# A nanobody against a Streptomyces DUF5133 protein

A helix-borne tyrosine, set among small hydrophobic side chains and flanked by charged ones, is the landmark of this site on the DUF5133 domain-containing protein from Streptomyces. The binder is a 123-residue nanobody. All structures and binding effects described here are computed, and none has been measured.

Target sequence, possibly one domain of the protein: MPSLLRELVERCERLRRRSAADSDPQTARELEEATYTLCVLTGTRQLDTALYVARRQLADSLVRHQPLRH

Starting nanobody: AVQLQASGGGFVQPGGSLRLSCAASGFTSSIIITGWFRQAPGKEREFVSAIMARTGYTYYADSVKGRFTISRDNSKNTVYLQMNSLRAEDTATYYCAALARRPGRPFEGTFYWGQGTQVTVSS

Here is the predicted structure of the unmutated complex.
């Protein structure tokens, strides 16, 4: 799941930047589609919350899989 | 009844190829994304690849990028996973999954899972 979550986070961020710069109907459809998927995967209802939860889950996964070092 | 039918698994030597198919039937609402997950014995189920149903945008796990290609046939409600340059670590049961939209209720989309198809890569 971490790989899909990371890809969706990156895509949602790219699409949101494009949507802010250019009001293109195709970009809006792509953003709605990606946002819906990320919200379902994170159990949230809006993009900002979904991104926050996804980033936390990704950070937790990384820490759990790395040995401690000094 | 909603069904996802996964097929195309088998035995193959390292370096070989297989094509998996996932046929969807019985859906009464829009599919948003269809994808493949895999699980080897003693390991957690992991993401492999997915494709957005309307826009066709594709996602890949890092471990399969450049070797696997996901595609769709809209006329057949079918998603394919072309697996090339197969390795022993690709051995797993492969599951097809789809997220279907609930109109007016975006947070209540439903994930459906198919039965697995076995892929075994062995010398």
């Amino acid at each position: 799941m971490p790989s899909l979550l990371r890809e969706l986070v990156e895509r949602c961020e790219r699409l949101r930047r494009r949507s802010a710069a250019d009001s293109d109907p195709q970009t809006a459809r792509e953003l709605e589609e990606a946002t819906y998927t990320l919200c379902v995967l994170t159990g949230t209802r809006q993009l900002d919350t979904a991104l926050y939860v996804a980033r936390r889950q990704l950070a937790d996964s990384l820490v759990r899989h790395q040995p401690l070092r000094h | 009844a909603v069904q996802l039918q996964a097929s195309g698994g088998g035995f193959v030597q390292p370096g070989g190829s297989l094509r998996l198919s996932c046929a969807a039937s019985g859906f009464t609402s829009s599919i948003i994304i269809t994808g493949w997950f895999r699980q080897a014995p003693g390991k957690e189920r992991e993401f492999v690849s997915a494709i957005m149903a309307r826009t066709g945008y594709t996602y890949y796990a890092d471990s399969v990028k450049g070797r696997f290609t996901i595609s769709r046939d809209n006329s057949k409600n079918t998603v394919y996973l072309q697996m090339n340059s197969l390795r022993a670590e690709d051995t797993a049961t492969y599951y097809c999954a789809a997220l279907a939209r609930r109109p007016g209720r975006p947070f209540e989309g439903t994930f459906y899972w198919g039965q697995g198809t076995q892929v075994t890569v062995s010398s």

Numbering is sequential along each chain and follows no antibody scheme. At the start, CDR2 lies against target Leu4, Glu7, Leu8, Arg11, Glu33 and Thr37, while CDR3 covers the target from Tyr36 to Arg45. Every substitution is in the binder, and each mutant is compared with the template, the best design up to that point.

1. Predicted binding by the Y57Q mutant trails that of the template. Tyr57 in CDR2 rests against target Arg11 and hydrogen-bonds to target Arg14. Glutamine may be a poor replacement for the ring's nonpolar surface, but the mutant cannot be placed reliably, so its contacts are unknown.

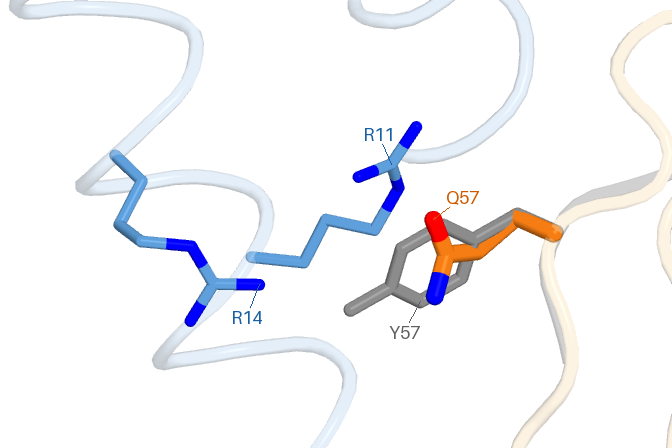
Y57Q laid onto the template's pose, with the old side chain gray, the new one orange, and target Arg11 and Arg14 blue. Only one of the repeated predictions is pictured each time, with dashes for its possible hydrogen bonds; the discussion ignores those that don't recur across predictions.

2. Together, Y59L, L99K, R105K and F111V are predicted to weaken binding greatly. In the template, Tyr59 covers target Leu4, Glu7, Leu8 and Arg11, Leu99 and Phe111 meet target Val40 and Leu41 respectively, and Arg105 grazes target Tyr36. No trustworthy pose emerges. Removing two rings and putting a charge beside a valine are both plausible costs.

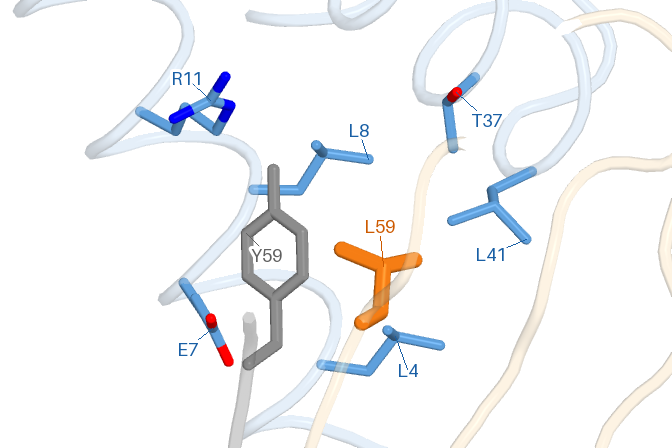
Y59L among target Leu4, Glu7, Leu8 and Arg11.

3. The mutant with T55R and Y59R is expected to bind far more loosely than the template. Thr55 had hydrogen-bonded to target Glu33, and Tyr59 had covered the target's leucine pair. The new complex is too uncertain to read, though an arginine at 59 could be repelled by target Arg11.

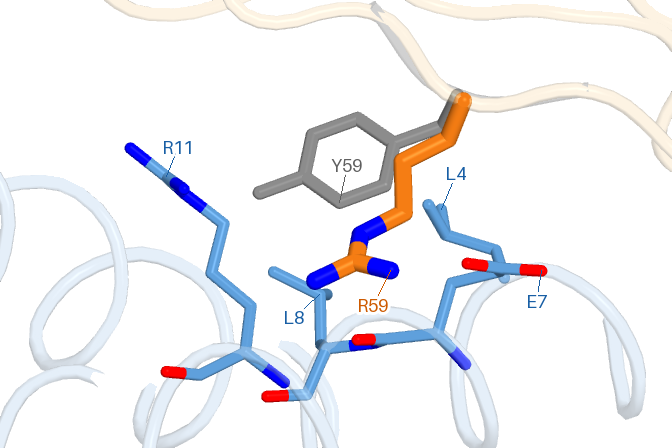
Y59R laid onto the template's pose, beside target Leu4, Glu7, Leu8 and Arg11.

4. In the P106E mutant, the modelled hold on the target is stronger. Pro106 in CDR3 only brushes target Tyr36, whereas glutamate forms a salt bridge with target Arg45, and binder Arg101 gains a hydrogen bond to that tyrosine. The charge may help, or removing proline may simply let the loop settle. This mutant becomes the template.

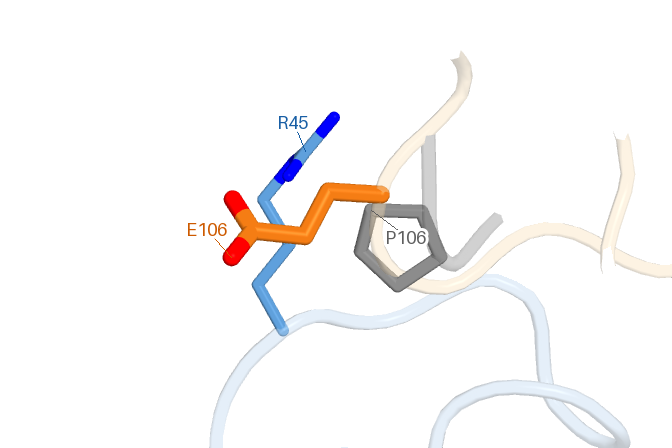
P106E beside target Arg45, with the old binder laid onto the new pose.

5. M52L renders the nanobody a weaker predicted binder. Met52 in CDR2 spans target Glu33 and Thr37, but leucine here reaches only the threonine. Binder Arg54 and Thr55 also lose backbone hydrogen bonds to target Glu33, suggesting that the branched side chain unsettles the loop in this template.

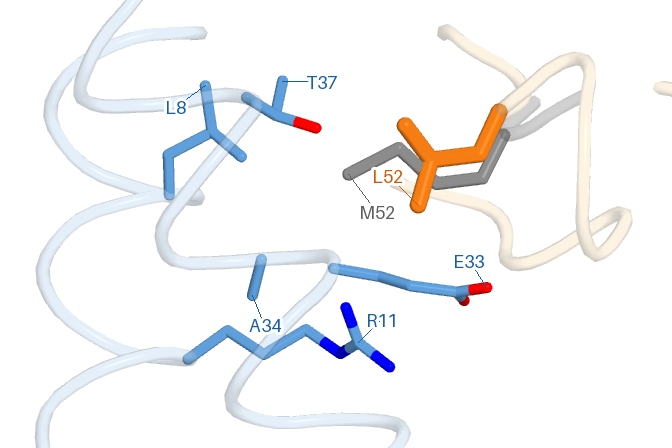
M52L with target Glu33, Ala34 and Thr37.

6. Computed binding by the mutant carrying Y57N, R101Y, F107Y and G109N falls far behind that of the template. Beforehand, Tyr57 leans on target Arg11, Arg101 bonds to target Tyr36, Phe107 nestles among target Tyr36, Cys39 and Arg45, and Gly109 skims target Val40. Without a dependable model of the mutant complex, the contacts cannot say which change hurts.

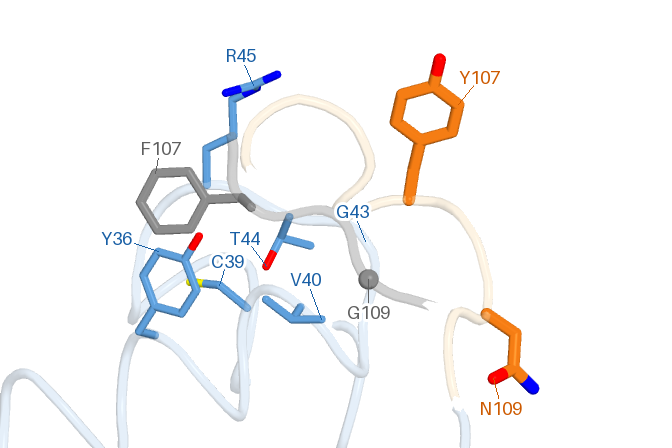
F107Y and G109N laid onto the template's pose, near target Tyr36, Cys39, Val40 and Arg45.

7. M52N with Y59Q sharply weakens predicted binding. Asn52 trades methionine's packing for a hydrogen bond to target Thr37, and Gln59 scarcely reaches target Leu4, Glu7 and Leu8, which tyrosine had covered. CDR2 also loses backbone bonds to target Glu33, although binder Arg54 gains a salt bridge to it. The polar gains apparently do not repay the lost nonpolar contact.

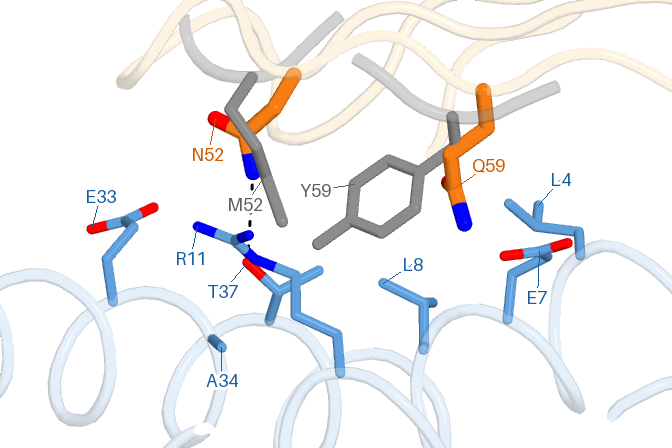
Y59Q and M52N with target Leu4, Glu7, Leu8, Arg11, Glu33 and Thr37.

8. With Y59F and F111L, the binder is expected to be tighter than the template. Phe59 keeps all of tyrosine's packing partners, so the hydroxyl seems dispensable. Leu111 gives up contact with target Met1 and Leu41, while binder Met52 picks up target Ala34. A less polar ring may suit the leucine patch, but the two effects cannot be separated. Both substitutions are carried forward.

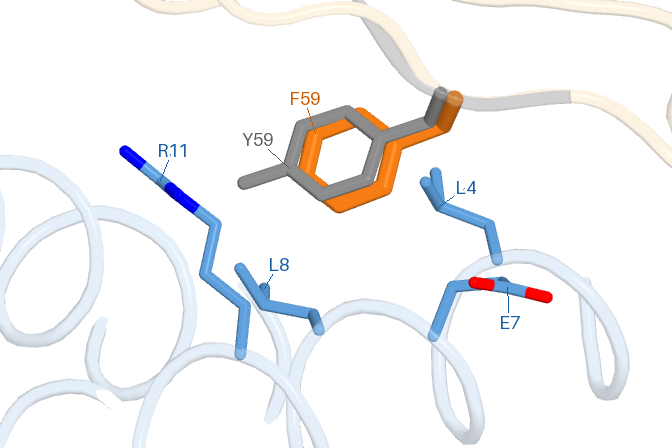
Y59F against target Leu4, Glu7, Leu8 and Arg11.

9. In the mutant combining T28I, I33L, M52G and F59Y, the computed hold is weaker. Position 28 makes no lasting contact either way, and binder Leu33 only grazes target Thr37, where isoleucine had packed. Gly52 forfeits nearly all of methionine's contact, a plausible source of the loss. Tyr59 hydrogen-bonds to target Arg11 but leaves target Glu7.

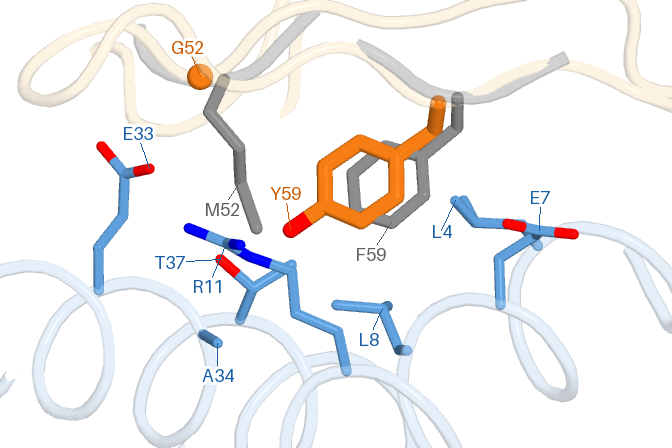
F59Y and M52G with target Leu4, Leu8, Arg11, Glu33, Ala34 and Thr37.

10. A53K and F107L make the nanobody a much poorer binder in the model. Ala53 lightly touches target Glu33, and lysine finds no stable partner despite that nearby acid. Leu107 retains target Tyr36 and Arg45 but loses target Cys39 and the backbone hydrogen bond to the tyrosine, so it probably fills this niche less well.

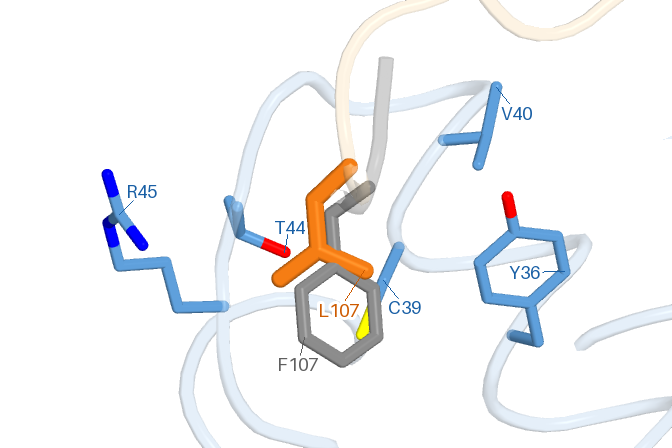
F107L among target Tyr36, Cys39 and Arg45.

11. Predicted binding by the F107I mutant falls short of the template's. Like leucine, isoleucine touches target Tyr36 and Arg45 while losing target Cys39 and the backbone bond. This single substitution suggests that hydrophobicity is insufficient here and that the ring's reach and flat shape matter.

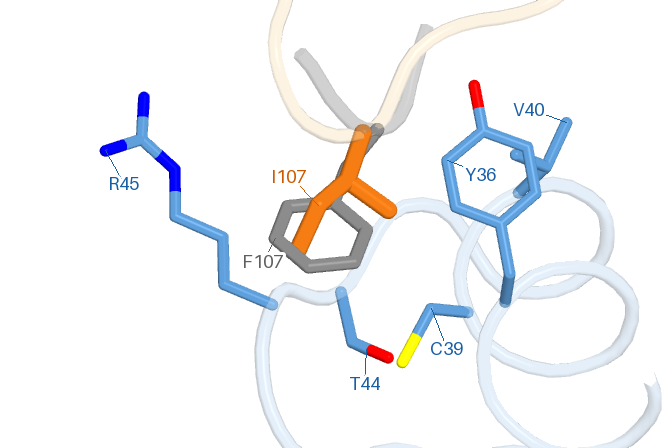
F107I among target Tyr36, Cys39 and Arg45.

12. E106R leaves predicted binding about as it is. In this template Glu106 holds target Arg45 through a backbone hydrogen bond, and arginine does the same. Since reversing the charge is tolerated, the earlier gain from P106E may owe more to losing proline than to the salt bridge. Glu106 stays.

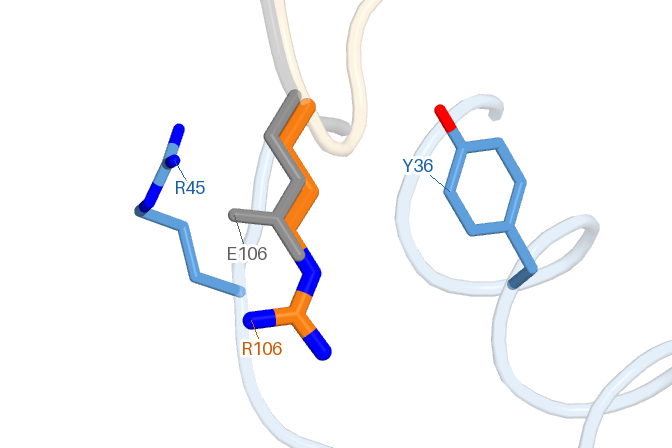
E106R near target Tyr36 and Arg45.

13. The mutant with M52K and L99F is expected to bind far more loosely. Met52 had lain across target Glu33, Ala34 and Thr37, and Leu99 against target Val40 and Leu41. The mutant has no reliable placement, so a partly buried lysine and a crowded phenylalanine are only possible explanations.

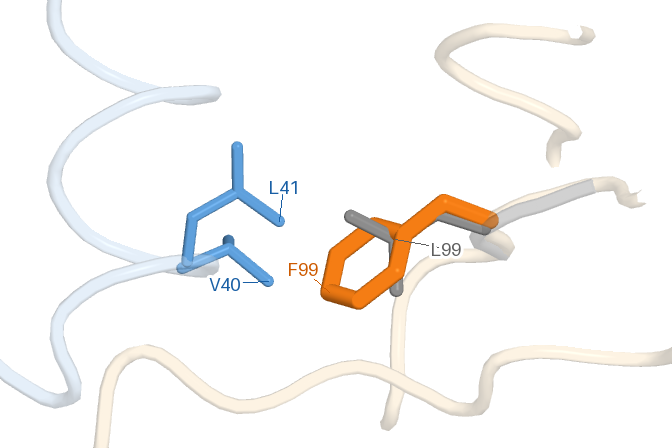
L99F laid onto the template's pose, beside target Val40 and Leu41.

14. In the F107V mutant, the modelled grip is weaker. Valine keeps target Cys39 and Arg45 but loses both packing and the backbone bond with target Tyr36. Binder Glu106 gains a backbone bond to that tyrosine, evidently without making up the difference. None of the aliphatic replacements spans the niche as phenylalanine does.

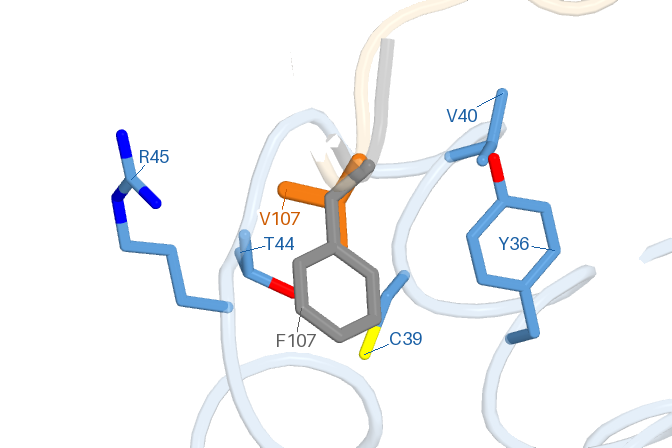
F107V among target Tyr36, Cys39 and Arg45.

15. I33Y, M52Y, R54V and F107W render predicted binding much weaker. Binder Tyr33 still meets target Thr37 and Tyr52 hydrogen-bonds to it, but Val54 loses the backbone bond to target Glu33. Trp107 bonds to the backbone of target Arg45 while leaving target Tyr36. Binder Ile32, Leu99 and Arg101 also lose contacts, as though the larger rings prop the interface open.

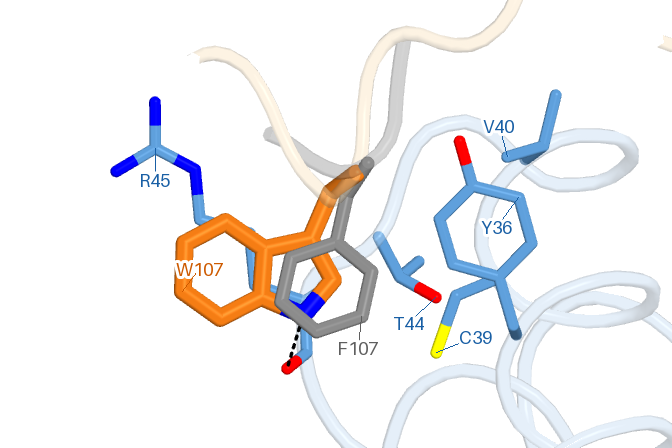
F107W among target Tyr36, Cys39 and Arg45.

16. Computed binding by the M52L mutant, made on the current template, surpasses that template's. Leucine drops target Ala34 but this time holds both Glu33 and Thr37, while binder Ile33 gains target Leu4 and Arg54 settles against target Glu33. Only Y59F and F111L distinguish this from mutant 5, so leucine's fit appears to depend on one or both. Leu52 is kept.

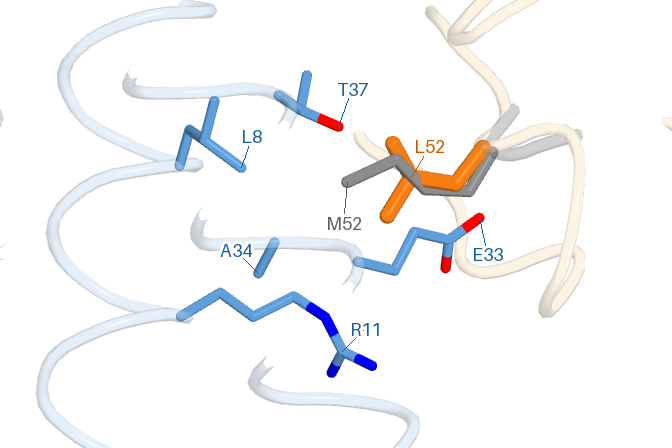
M52L with target Leu8, Arg11, Glu33, Ala34 and Thr37.

17. Together, I33L, A53G, R54K and Y57L strengthen predicted binding. Gly53 gains a backbone hydrogen bond to target Glu33, and Lys54 preserves arginine's contacts there. Leu57 moves from target Arg11 and Arg14 to Glu30, while binder Thr58 gains a backbone bond to target Arg11. Binder Leu33 keeps only target Leu4, which Phe59 releases, and Glu106 lets go of target Arg45. Glycine's flexibility may let CDR2 sit closer, though its effect is not isolated. All four enter the template.

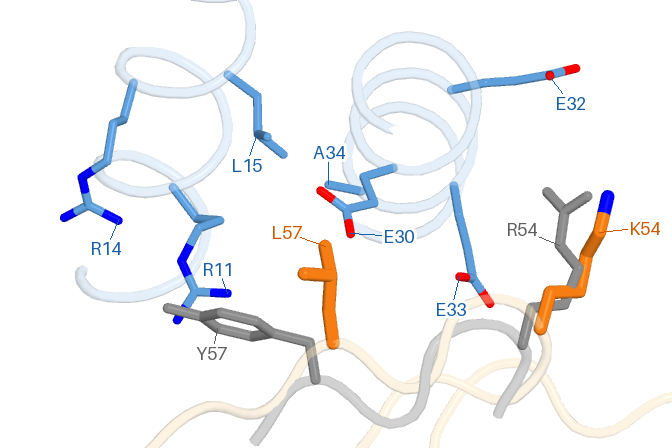
Y57L and R54K with target Arg11, Arg14, Glu30 and Glu33.

18. The mutant with L57A, L99V, R101I and F107Q is expected to be a far looser binder. Ala57 loses target Glu30, and Val99 hardly reaches target Val40 and Leu41. Ile101 touches target Tyr36 and Val40 without arginine's hydrogen bond, and Gln107 retains only packing against the tyrosine. Contact thins across both loops, which probably explains the size of the loss.

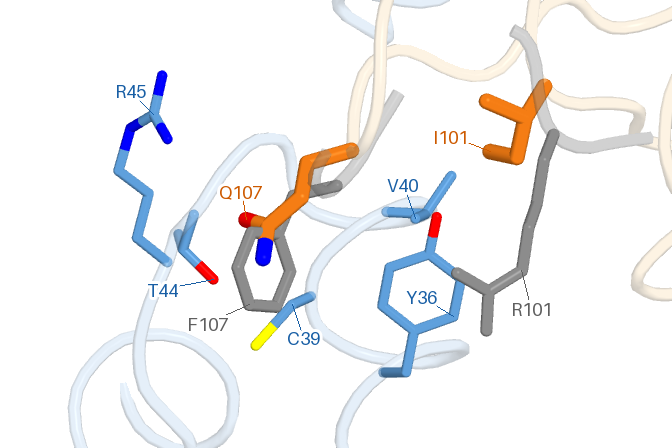
F107Q and R101I with target Tyr36, Cys39, Val40 and Arg45.

19. In the K54R mutant, the predicted hold is essentially unchanged. Both residues lie against target Glu33 and make a backbone hydrogen bond to it, so R54K is unlikely to account for the gain in mutant 17. Lys54 stays.

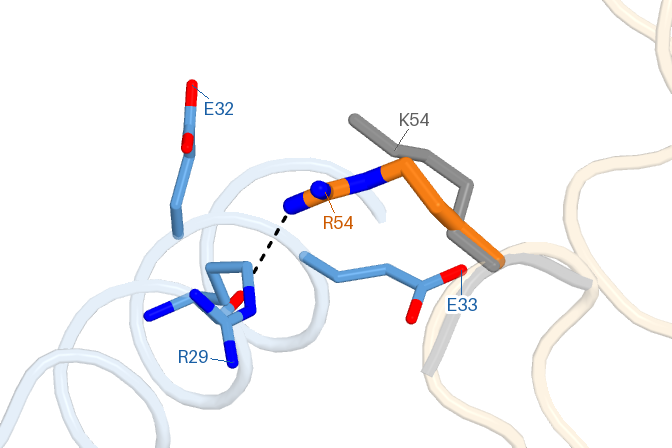
K54R near target Arg29, Glu32 and Glu33.

The best design is mutant 17, predicted to bind far better than the start and modelled with a confident interface. It carries I33L, M52L, A53G, R54K, Y57L, Y59F, P106E and F111L.

Final sequence: AVQLQASGGGFVQPGGSLRLSCAASGFTSSIILTGWFRQAPGKEREFVSAILGKTGLTFYADSVKGRFTISRDNSKNTVYLQMNSLRAEDTATYYCAALARRPGREFEGTLYWGQGTQVTVSS

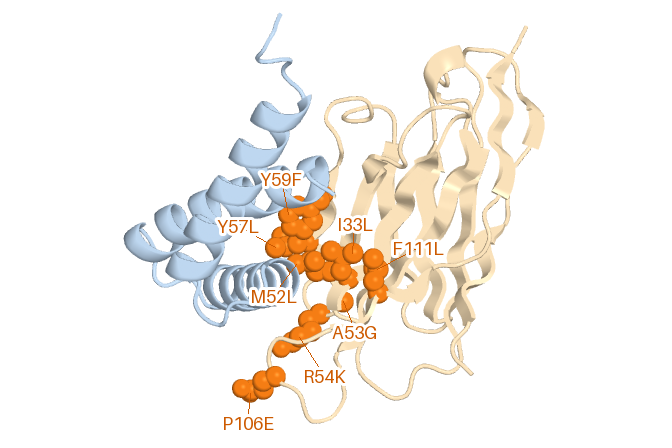
The final complex, with the target pale blue, the binder pale orange and the side chains that differ from the start as orange spheres.

The predictions favor a binder with two aromatic anchors: Phe107 among target Tyr36, Cys39 and Arg45, and Phe59 across target Glu7, Leu8 and Arg11. The evidence is firmest at 107, where single substitutions isolate the effect. Between the anchors, the favored designs use medium-sized hydrophobic residues, with Leu52 on target Thr37 and Leu99 on target Val40 and Leu41, while Arg101 hydrogen-bonds to target Tyr36. The choice between leucine and methionine at 52 depends on the surrounding sequence.

Around target Glu33, the models favor backbone hydrogen bonds from binder residues 53 to 55, with glycine at 53 and either lysine or arginine at 54. Position 106 accepts glutamate or arginine. The predictions argue against aliphatic residues at 107 and, less directly because those substitutions came in groups, against losing the ring at 59, changing the size or charge of Leu99, or placing a very small, polar or bulky residue at 52.